# Side-chain changes in a minibinder against a putative acetyltransferase

The site on this putative acetyltransferase mixes aromatic and aliphatic side chains with acidic ones, so a binder must cover nonpolar surface without burying unpaired charges. All complexes described here were modeled, and all binding outcomes are predictions drawn from them.

Target sequence: MFHLRQANSADLLRNYEIWRTAVEATHHFLDAANRETIGKMVAEEYLPNAEFTVAVDDHDLPHAFLGTTEHHMDALFVHADSRGMGLGRLLLDSFRAGKDAVTVDVNEQNPDATGFYERLGFKVTSRSELDDQGRPYPILHLRWDRPKG

Starting minibinder, 89 residues: SVMERLRELLRELVRLRDLSDEIRKLKRILEFAKRERLSFEQVKGDFKEAFRQFPEEVARILLQIFVSHFFRKLFNRLGGAAASAASSR

Folding the sequences together gives this model.
Amino acid sequence: MFHLRQANSADLLRNYEIWRTAVEATHHFLDAANRETIGKMVAEEYLPNAEFTVAVDDHDLPHAFLGTTEHHMDALFVHADSRGMGLGRLLLDSFRAGKDAVTVDVNEQNPDATGFYERLGFKVTSRSELDDQGRPYPILHLRWDRPKG
Amino acid sequence: SVMERLRELLRELVRLRDLSDEIRKLKRILEFAKRERLSFEQVKGDFKEAFRQFPEEVARILLQIFVSHFFRKLFNRLGGAAASAASSR
């Protein structure tokens, strides 16, 4: 039902919708003005310039995307209407294929995200008390290592 | 100033034209920007100007690394909700 491919420029508006609906569904986003400002940056700077993989349905419509740099997961978003279909795992398994280890960072205040990664074999390796802007939002650093035989 | 220091580091990046070294230097410059809490909006013009001085293929790689760096932390704070949706019943 779902297949993976690299995103292209035709996916831009749809991938923005994926991001927007995923963020709105979580209630972690600040107020509407901040969401609009961040959304403009996502649409204009991130989506056109980053390299990422999409999970598409039988009509070639994206329902989720994964952004990565080398062995690190930068972003994983699933359209709000497509949750619970294993798309996050599908994208993650494809990224981990052929790698001995990968990493991801998660907000400590989001235990559902931590739980997702831990169930897929990631372990917390360290914690940063402040985020990358010096704000008091602790970040958990997680790492997955390929099981040894 | 911090912005003047950032511009000095970016000029050094442009002078060194070995892709592996360019990537390592860029990563150090991004760590400096992180320590000084520079926002994407503050610095994007200077980074993009520096990258334009490289061959197109190199500039694309450096731009990708730059963009991924700044959006990584933002998305991990927010993207946990998307990952948790994959674990739903």
């Amino acid at each position: 039902m779902f297949h993976l491919r690299q995103a292209n420029s035709a996916d831009l508006l749809r991938n923005y919708e994926i991001w927007r609906t995923a963020v709105e569904a979580t209630h972690h986003f600040l107020d509407a003005a901040n969401r609009e400002t961040i959304g403009k940056m996502v649409a204009e700077e991130y989506l056109p310039n980053a390299e990422f993989t999409v999970a598409v349905d039988d009509h070639d419509l994206p329902h989720a995307f994964l952004g990565t740099t080398e062995h690190h997961m930068d972003a994983l978003f699933v359209h709000a209407d497509s949750r619970g279909m294993g798309l996050g795992r599908l994208l993650l398994d494809s990224f981990r294929a052929g790698k001995d280890a990968v990493t991801v960072d998660v907000n400590e205040q989001n235990p559902d995200a931590t739980g997702f990664y831990e169930r897929l074999g990631f372990k917390v390796t360290s914690r940063s008390e402040l985020d990358d802007q010096g704000r008091p939002y602790p970040i958990l650093h997680l790492r997955w290592d390929r099981p040894k035989g | 100033s911090v912005m003047e220091r950032l511009r000095e580091l970016l000029r050094e990046l442009v002078r060194l034209r070995d892709l592996s070294d360019e990537i390592r230097k860029l990563k150090r410059i991004l760590e400096f920007a992180k320590r000084e809490r520079l926002s994407f909006e503050q610095v994007k013009g200077d980074f993009k100007e520096a990258f334009r001085q490289f061959p197109e293929e190199v500039a694309r790689i450096l731009l990708q690394i730059f963009v991924s760096h700044f959006f990584r932390k933002l998305f991990n704070r927010l993207g946990g909700a998307a990952a948790s949706a994959a674990s739903s019943r």

Each variant was made from, and compared with, the best design so far. Changes always refer to the binder, and target residues are marked as such.

## K44E+R72I

In the starting design, K44 formed a salt bridge with target E45, while R72, on the fourth helix, paired with target D74 and lay against target H72. The predicted effect was strongly negative, with no reliable pose. Losing both ion pairs and setting one acid near another probably contributed.

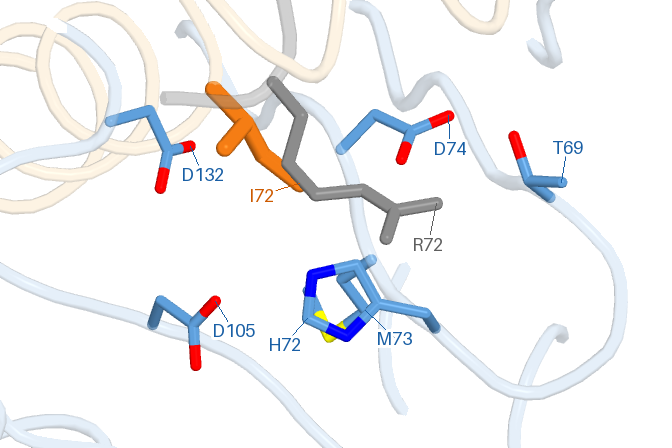
R72I near target H72 and D74, with the old side chain in gray, the new one in orange and target residues in blue. Dashes in these pictures mark polar contacts in a single prediction; only those that persist from model to model count as bonds in the text.

## R72H+L74I+G80L+A81F

Besides R72, this variant changed L74, which contacted target I38, and the loop residues G80 and A81, which grazed target N110. It was predicted to diminish binding, and its placement was uncertain. Histidine is short and mostly neutral, so it may have replaced arginine poorly.

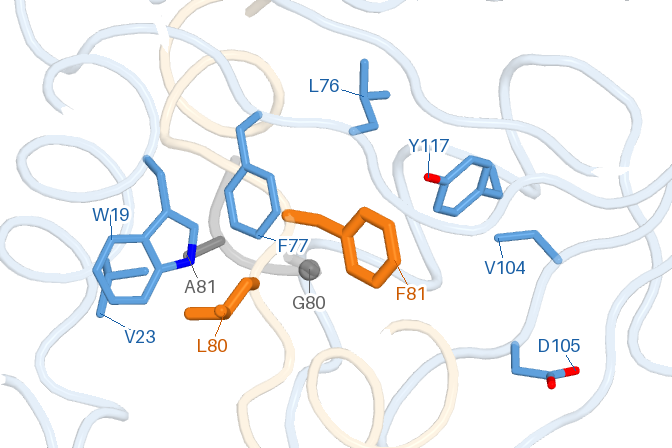
G80L+A81F, overlaid on the earlier pose, near target W19, V23, L76 and F77.

## F40Y+F71W

Both phenylalanines rested on target M41 and E45, and F71 also reached target V42 and Y46. The predicted effect was negative, and the model did not settle on a pose. The larger, more polar rings may have fitted this helical surface less well.

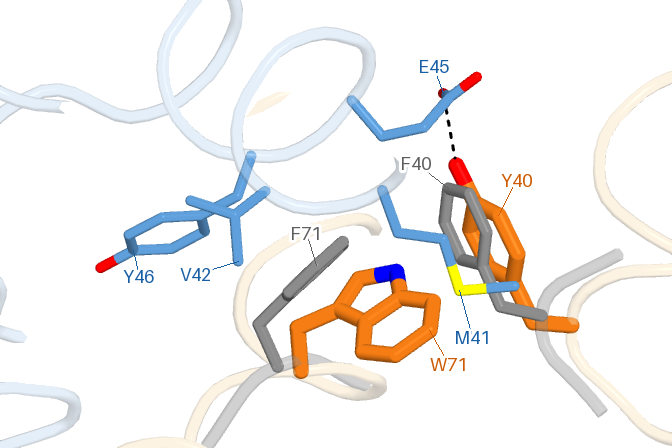
F40Y+F71W beside target M41, V42, E45 and Y46.

## F40N+R72Y+N76A+A82W

F40 and R72 were changed along with N76, which brushed target D105 and N107, and A82, which brushed target L76 and F77. Binding was predicted to diminish sharply, with no dependable placement. Losing an aromatic contact and a salt bridge together was a plausible cause.

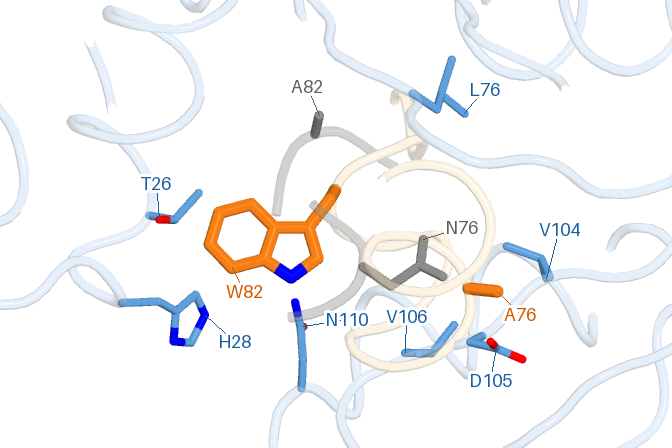
N76A+A82W, overlaid on the earlier pose, near target L76, D105 and N110.

## S68D+R72Q

S68 lay at the edge of target T69 and D74, the acid that paired with R72. The predicted effect was large and negative, and the pose was unresolved. Removing a positive charge and adding a negative one probably made this acidic strand repulsive.

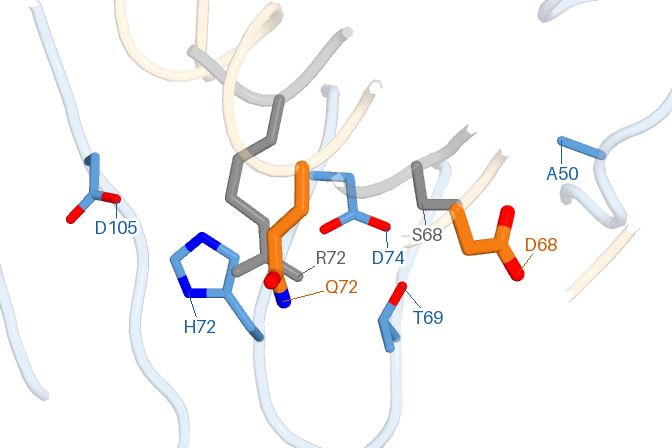
S68D+R72Q near target T69, H72 and D74.

## K27R+F40W

K27 made a salt bridge with target E70, and F40 covered target M41 and E45. These changes were predicted to diminish binding and left the pose in doubt. Both preserved the type of side chain, so shape may have mattered.

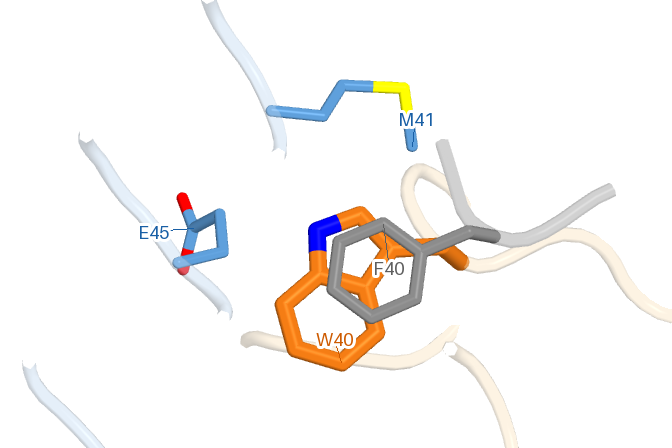
F40W beside target M41 and E45.

## F71L+L78E

F71 spanned the target surface from M41 to Y46, and L78 touched target F29. The predicted effect was strongly negative, with no trustworthy pose. Leucine covers less area than phenylalanine, and glutamate may have brought a charge into nonpolar surroundings.

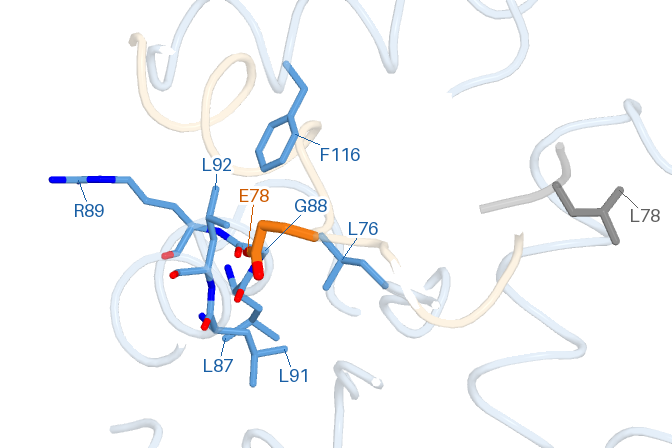
L78E, overlaid on the earlier pose, with target L76, L87, L91 and F116.

## K73M+F75M

K73 lay against target D132, and F75 sat among target V42, Y46, A75 and F77. The pair was predicted to boost binding and became the best design so far.

M73 still contacted target D132, while M75 retained only target A75 and F77. F71 moved off target M41 and E45 and gained target A75, L74 gained target M41, and K44 lost its salt bridge. Flexible methionine may have let the helix reseat, although neither change was tested alone.

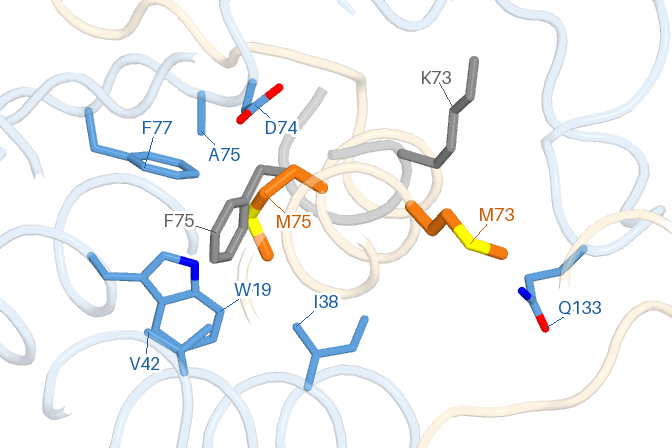
K73M+F75M with target V42, A75, F77 and Q133.

## L38S+F40W+M73F+L78V

L38 grazed target Q133, F40 covered target M41 and E45, and M73 met target D132. L78 now contacted target W19, L30 and I38. This set was predicted to diminish binding greatly and gave no reliable pose. Short, branched valine may have fitted poorly, but the other changes obscured the cause.

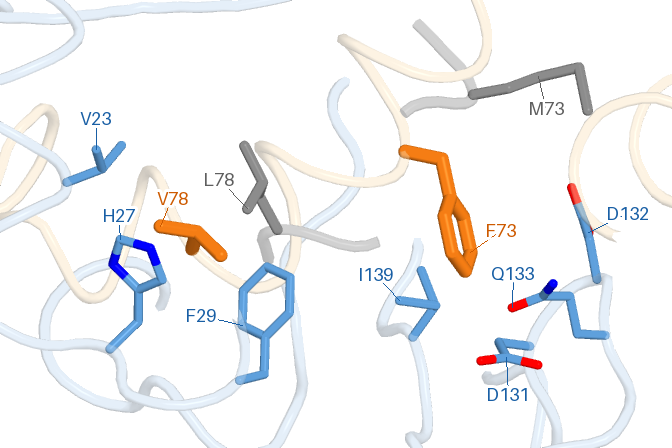
M73F+L78V near target V23, F29, D132 and Q133.

## M75L+G79Y

M75 rested on target A75 and F77, and G79 shared a backbone hydrogen bond with target N107. The predicted effect was strongly negative. The binder shifted, neither new residue held a steady contact, and N76 lost hydrogen bonds to target D105 and D132. There may have been no room for tyrosine where glycine had approached so closely.

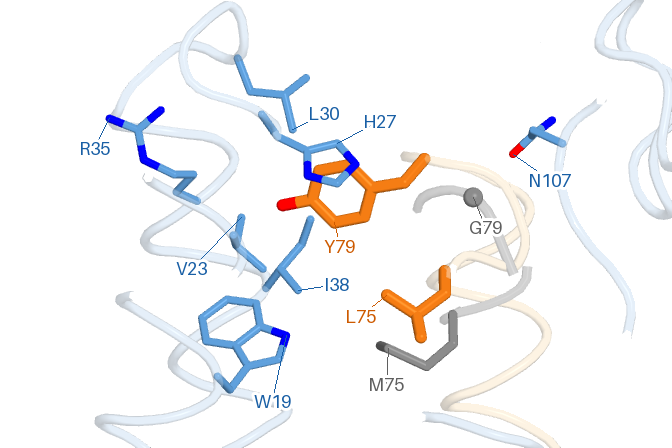
M75L+G79Y with target W19, I38 and N107.

## K34E+F71M+G79A+R89Q

K34 contacted target D132, F71 met target V42, Y46 and A75, G79 bonded to target N107, and R89 skimmed target G84. Predicted binding diminished steeply, and the pose was uncertain. Charge repulsion, loss of the ring and a stiffer loop could each have contributed.

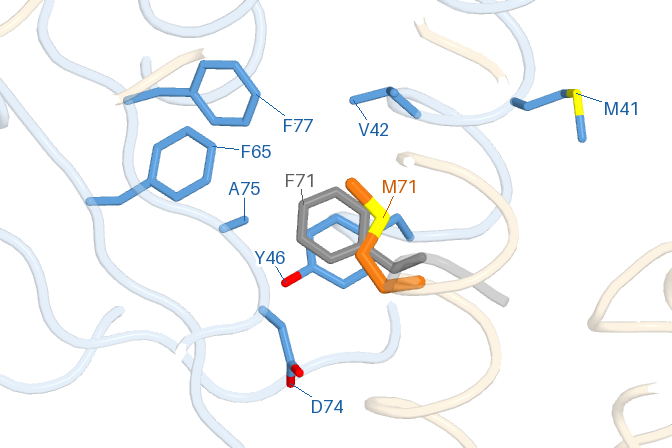
F71M among target V42, Y46, A75 and F77.

## V67L+M75A

V67 sat against target E45, Y46 and N49, and M75 against target A75 and F77. The changes had a large negative predicted effect. L67 lost target Y46, and the new alanine made only glancing contact. Shortening position 75 probably left a gap, which a restored salt bridge from K44 to target E45 did not offset.

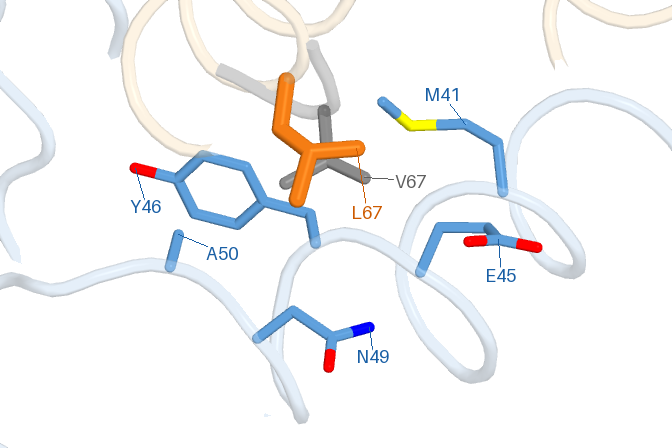
V67L beside target E45, Y46 and N49.

## L74W+N76S

L74 contacted target I38 and M41, while N76 hydrogen-bonded to target D105 and D132. This variant was predicted to diminish binding markedly. W74 kept target I38 but traded M41 for Q133. S76 made neither hydrogen bond, probably because it was too short.

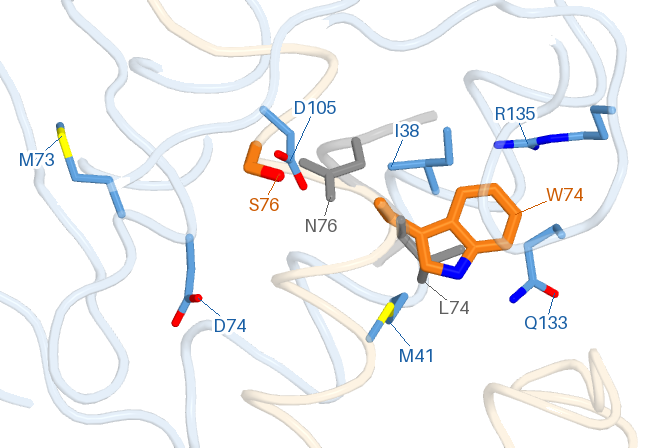
L74W+N76S, with the earlier binder overlaid on the new pose, near target I38, M41, D105 and Q133.

## E41R+R72K

E41 only grazed target T37, whereas R72 engaged target H72 and D74. The predicted effect was strongly negative. R41 made little contact, K72 paired with target D132 instead, and K48 lost its salt bridge to target E45. Positive charge alone seemed insufficient at position 72, where arginine's reach and flat head may have mattered.

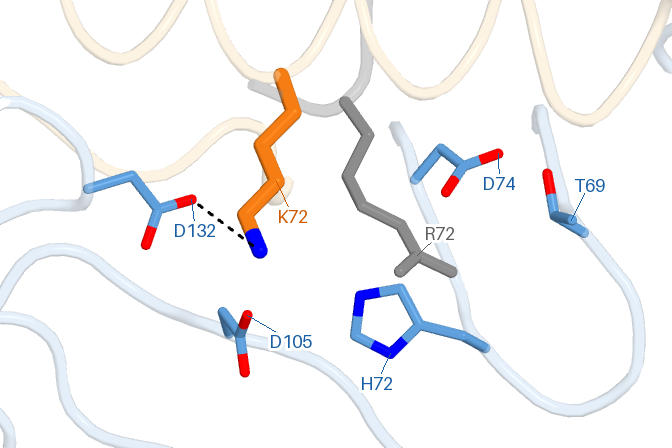
R72K with target H72, D74 and D132.

## D21E+L78N

D21, on the second helix, had no consistent target contact. L78 lay against target W19, L30 and I38. These changes were predicted to boost binding greatly, and the variant became the best design so far.

E21 also stayed clear of the target. N78 kept target L30 and I38 and hydrogen-bonded to target N34, which R77 released. F71 gained target M41 and F77, although N76 lost its bond to target D132. A neutral amide probably suited this partly polar patch, but a contribution from D21E could not be excluded.

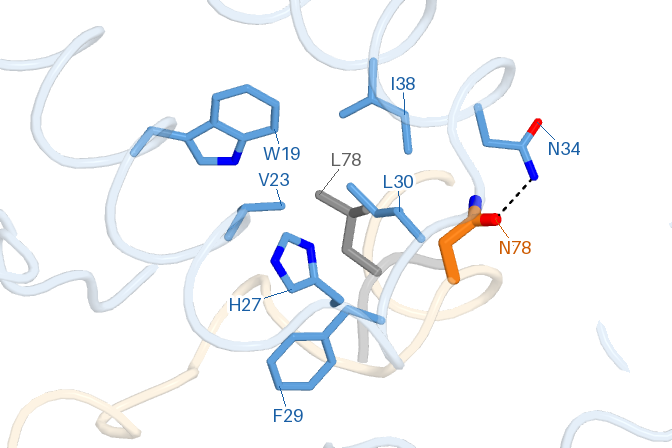
L78N among target W19, L30, N34 and I38.

## Q64S+R77K+A82G+S88A

Q64 contacted target A50 and E51. R77 paired with target D132 but also lay near the like charge of target R135. A82 shared a backbone hydrogen bond with target L76, and S88 touched target F116. The predicted effect was positive, making this the best design so far.

All the new residues touched the target only lightly, but backbone hydrogen bonds formed from A81 to target N107 and from R89 to target G84. Glycine may have freed the tail to make these bonds, and K77 may have eased repulsion from target R135.

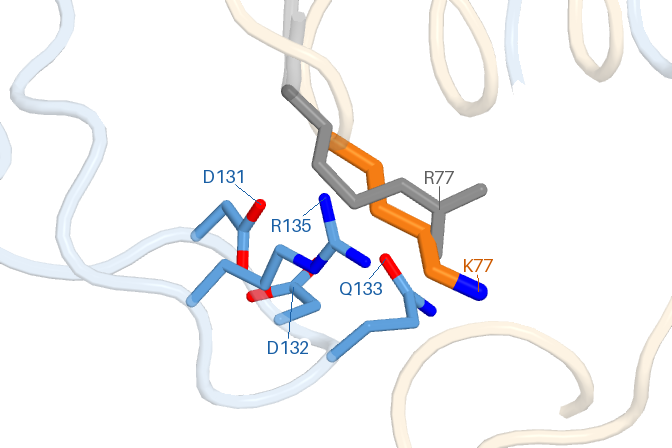
R77K beside target D131, D132, Q133 and R135.

## K27F+S87A

K27 paired with target E70, and S87 contacted target R83. The variant was predicted to diminish binding. F27 lay against target T69 and E70 without an ion pair, A87 only brushed target F116, and A81 lost its backbone bond to target N107. The added nonpolar contact apparently did not repay these losses.

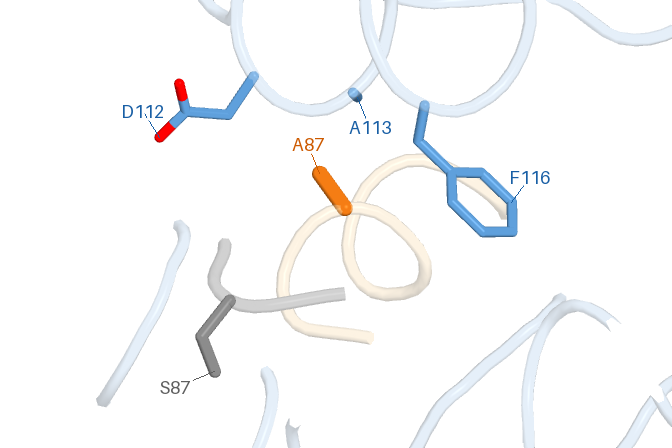
S87A, with the earlier binder overlaid on the new pose, near target D112, A113 and F116.

## L74I+M75A+K77N+S84I

L74 contacted target M41, and M75 target F77. K77 skimmed the target loop around Q133, and S84 brushed target L76 and F77. The predicted effect was large and negative.

I74 added target I38, N77 hydrogen-bonded to the backbone of target D132 and Q133, and I84 met target V23, T26, H27 and F77. However, position 75 lost steady contact, and the hydrogen bonds of N78, A81 and R89 disappeared. Those losses probably outweighed the gains.

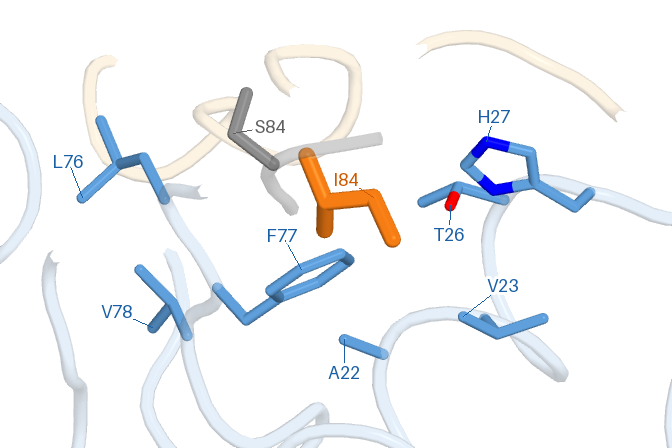
S84I among target V23, T26, H27 and F77.

## What the target wants from a binder

The best design overall carried D21E+Q64S+K73M+F75M+R77K+L78N+A82G+S88A. It was predicted to bind far better than the start, with a confidently modeled interface.

Final sequence: SVMERLRELLRELVRLRDLSEEIRKLKRILEFAKRERLSFEQVKGDFKEAFRQFPEEVARILLSIFVSHFFRMLMNKNGGAGASAASAR

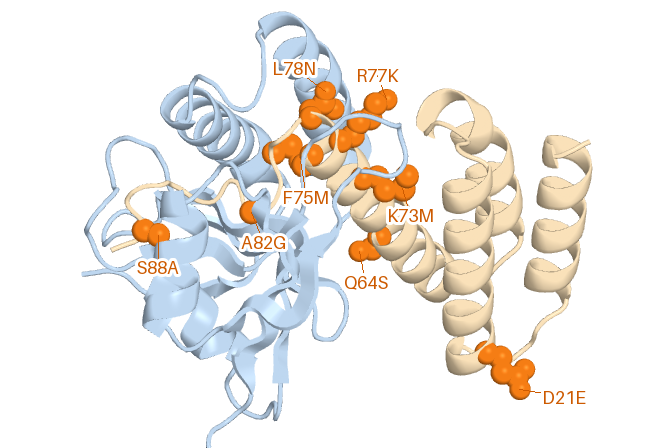
The final complex, with the target in pale blue, the binder in pale orange and side chains that differ from the start as orange spheres.

Because changes always came in groups, preferences at single positions remain inferences. The predictions favored a nonpolar face on the binder's fourth helix, with V67, F71, L74 and M75 covering target M41, V42, Y46 and F77. Phenylalanine suited position 71, as it did position 40 on the neighboring helix, and flexible methionine suited position 75.

Around that face, the models favored arginine at 72 against target D74, lysines at 27 and 48 against target E70 and E45, and a neutral amide at 78 bonding to target N34. They also favored glycines at 79, 80 and 82, in a tail whose backbone bonded to target N107 and G84.

The predictions argued against replacing R72, F40 or F71, shortening M75, adding bulk to the tail, or placing acids opposite the target's acidic residues.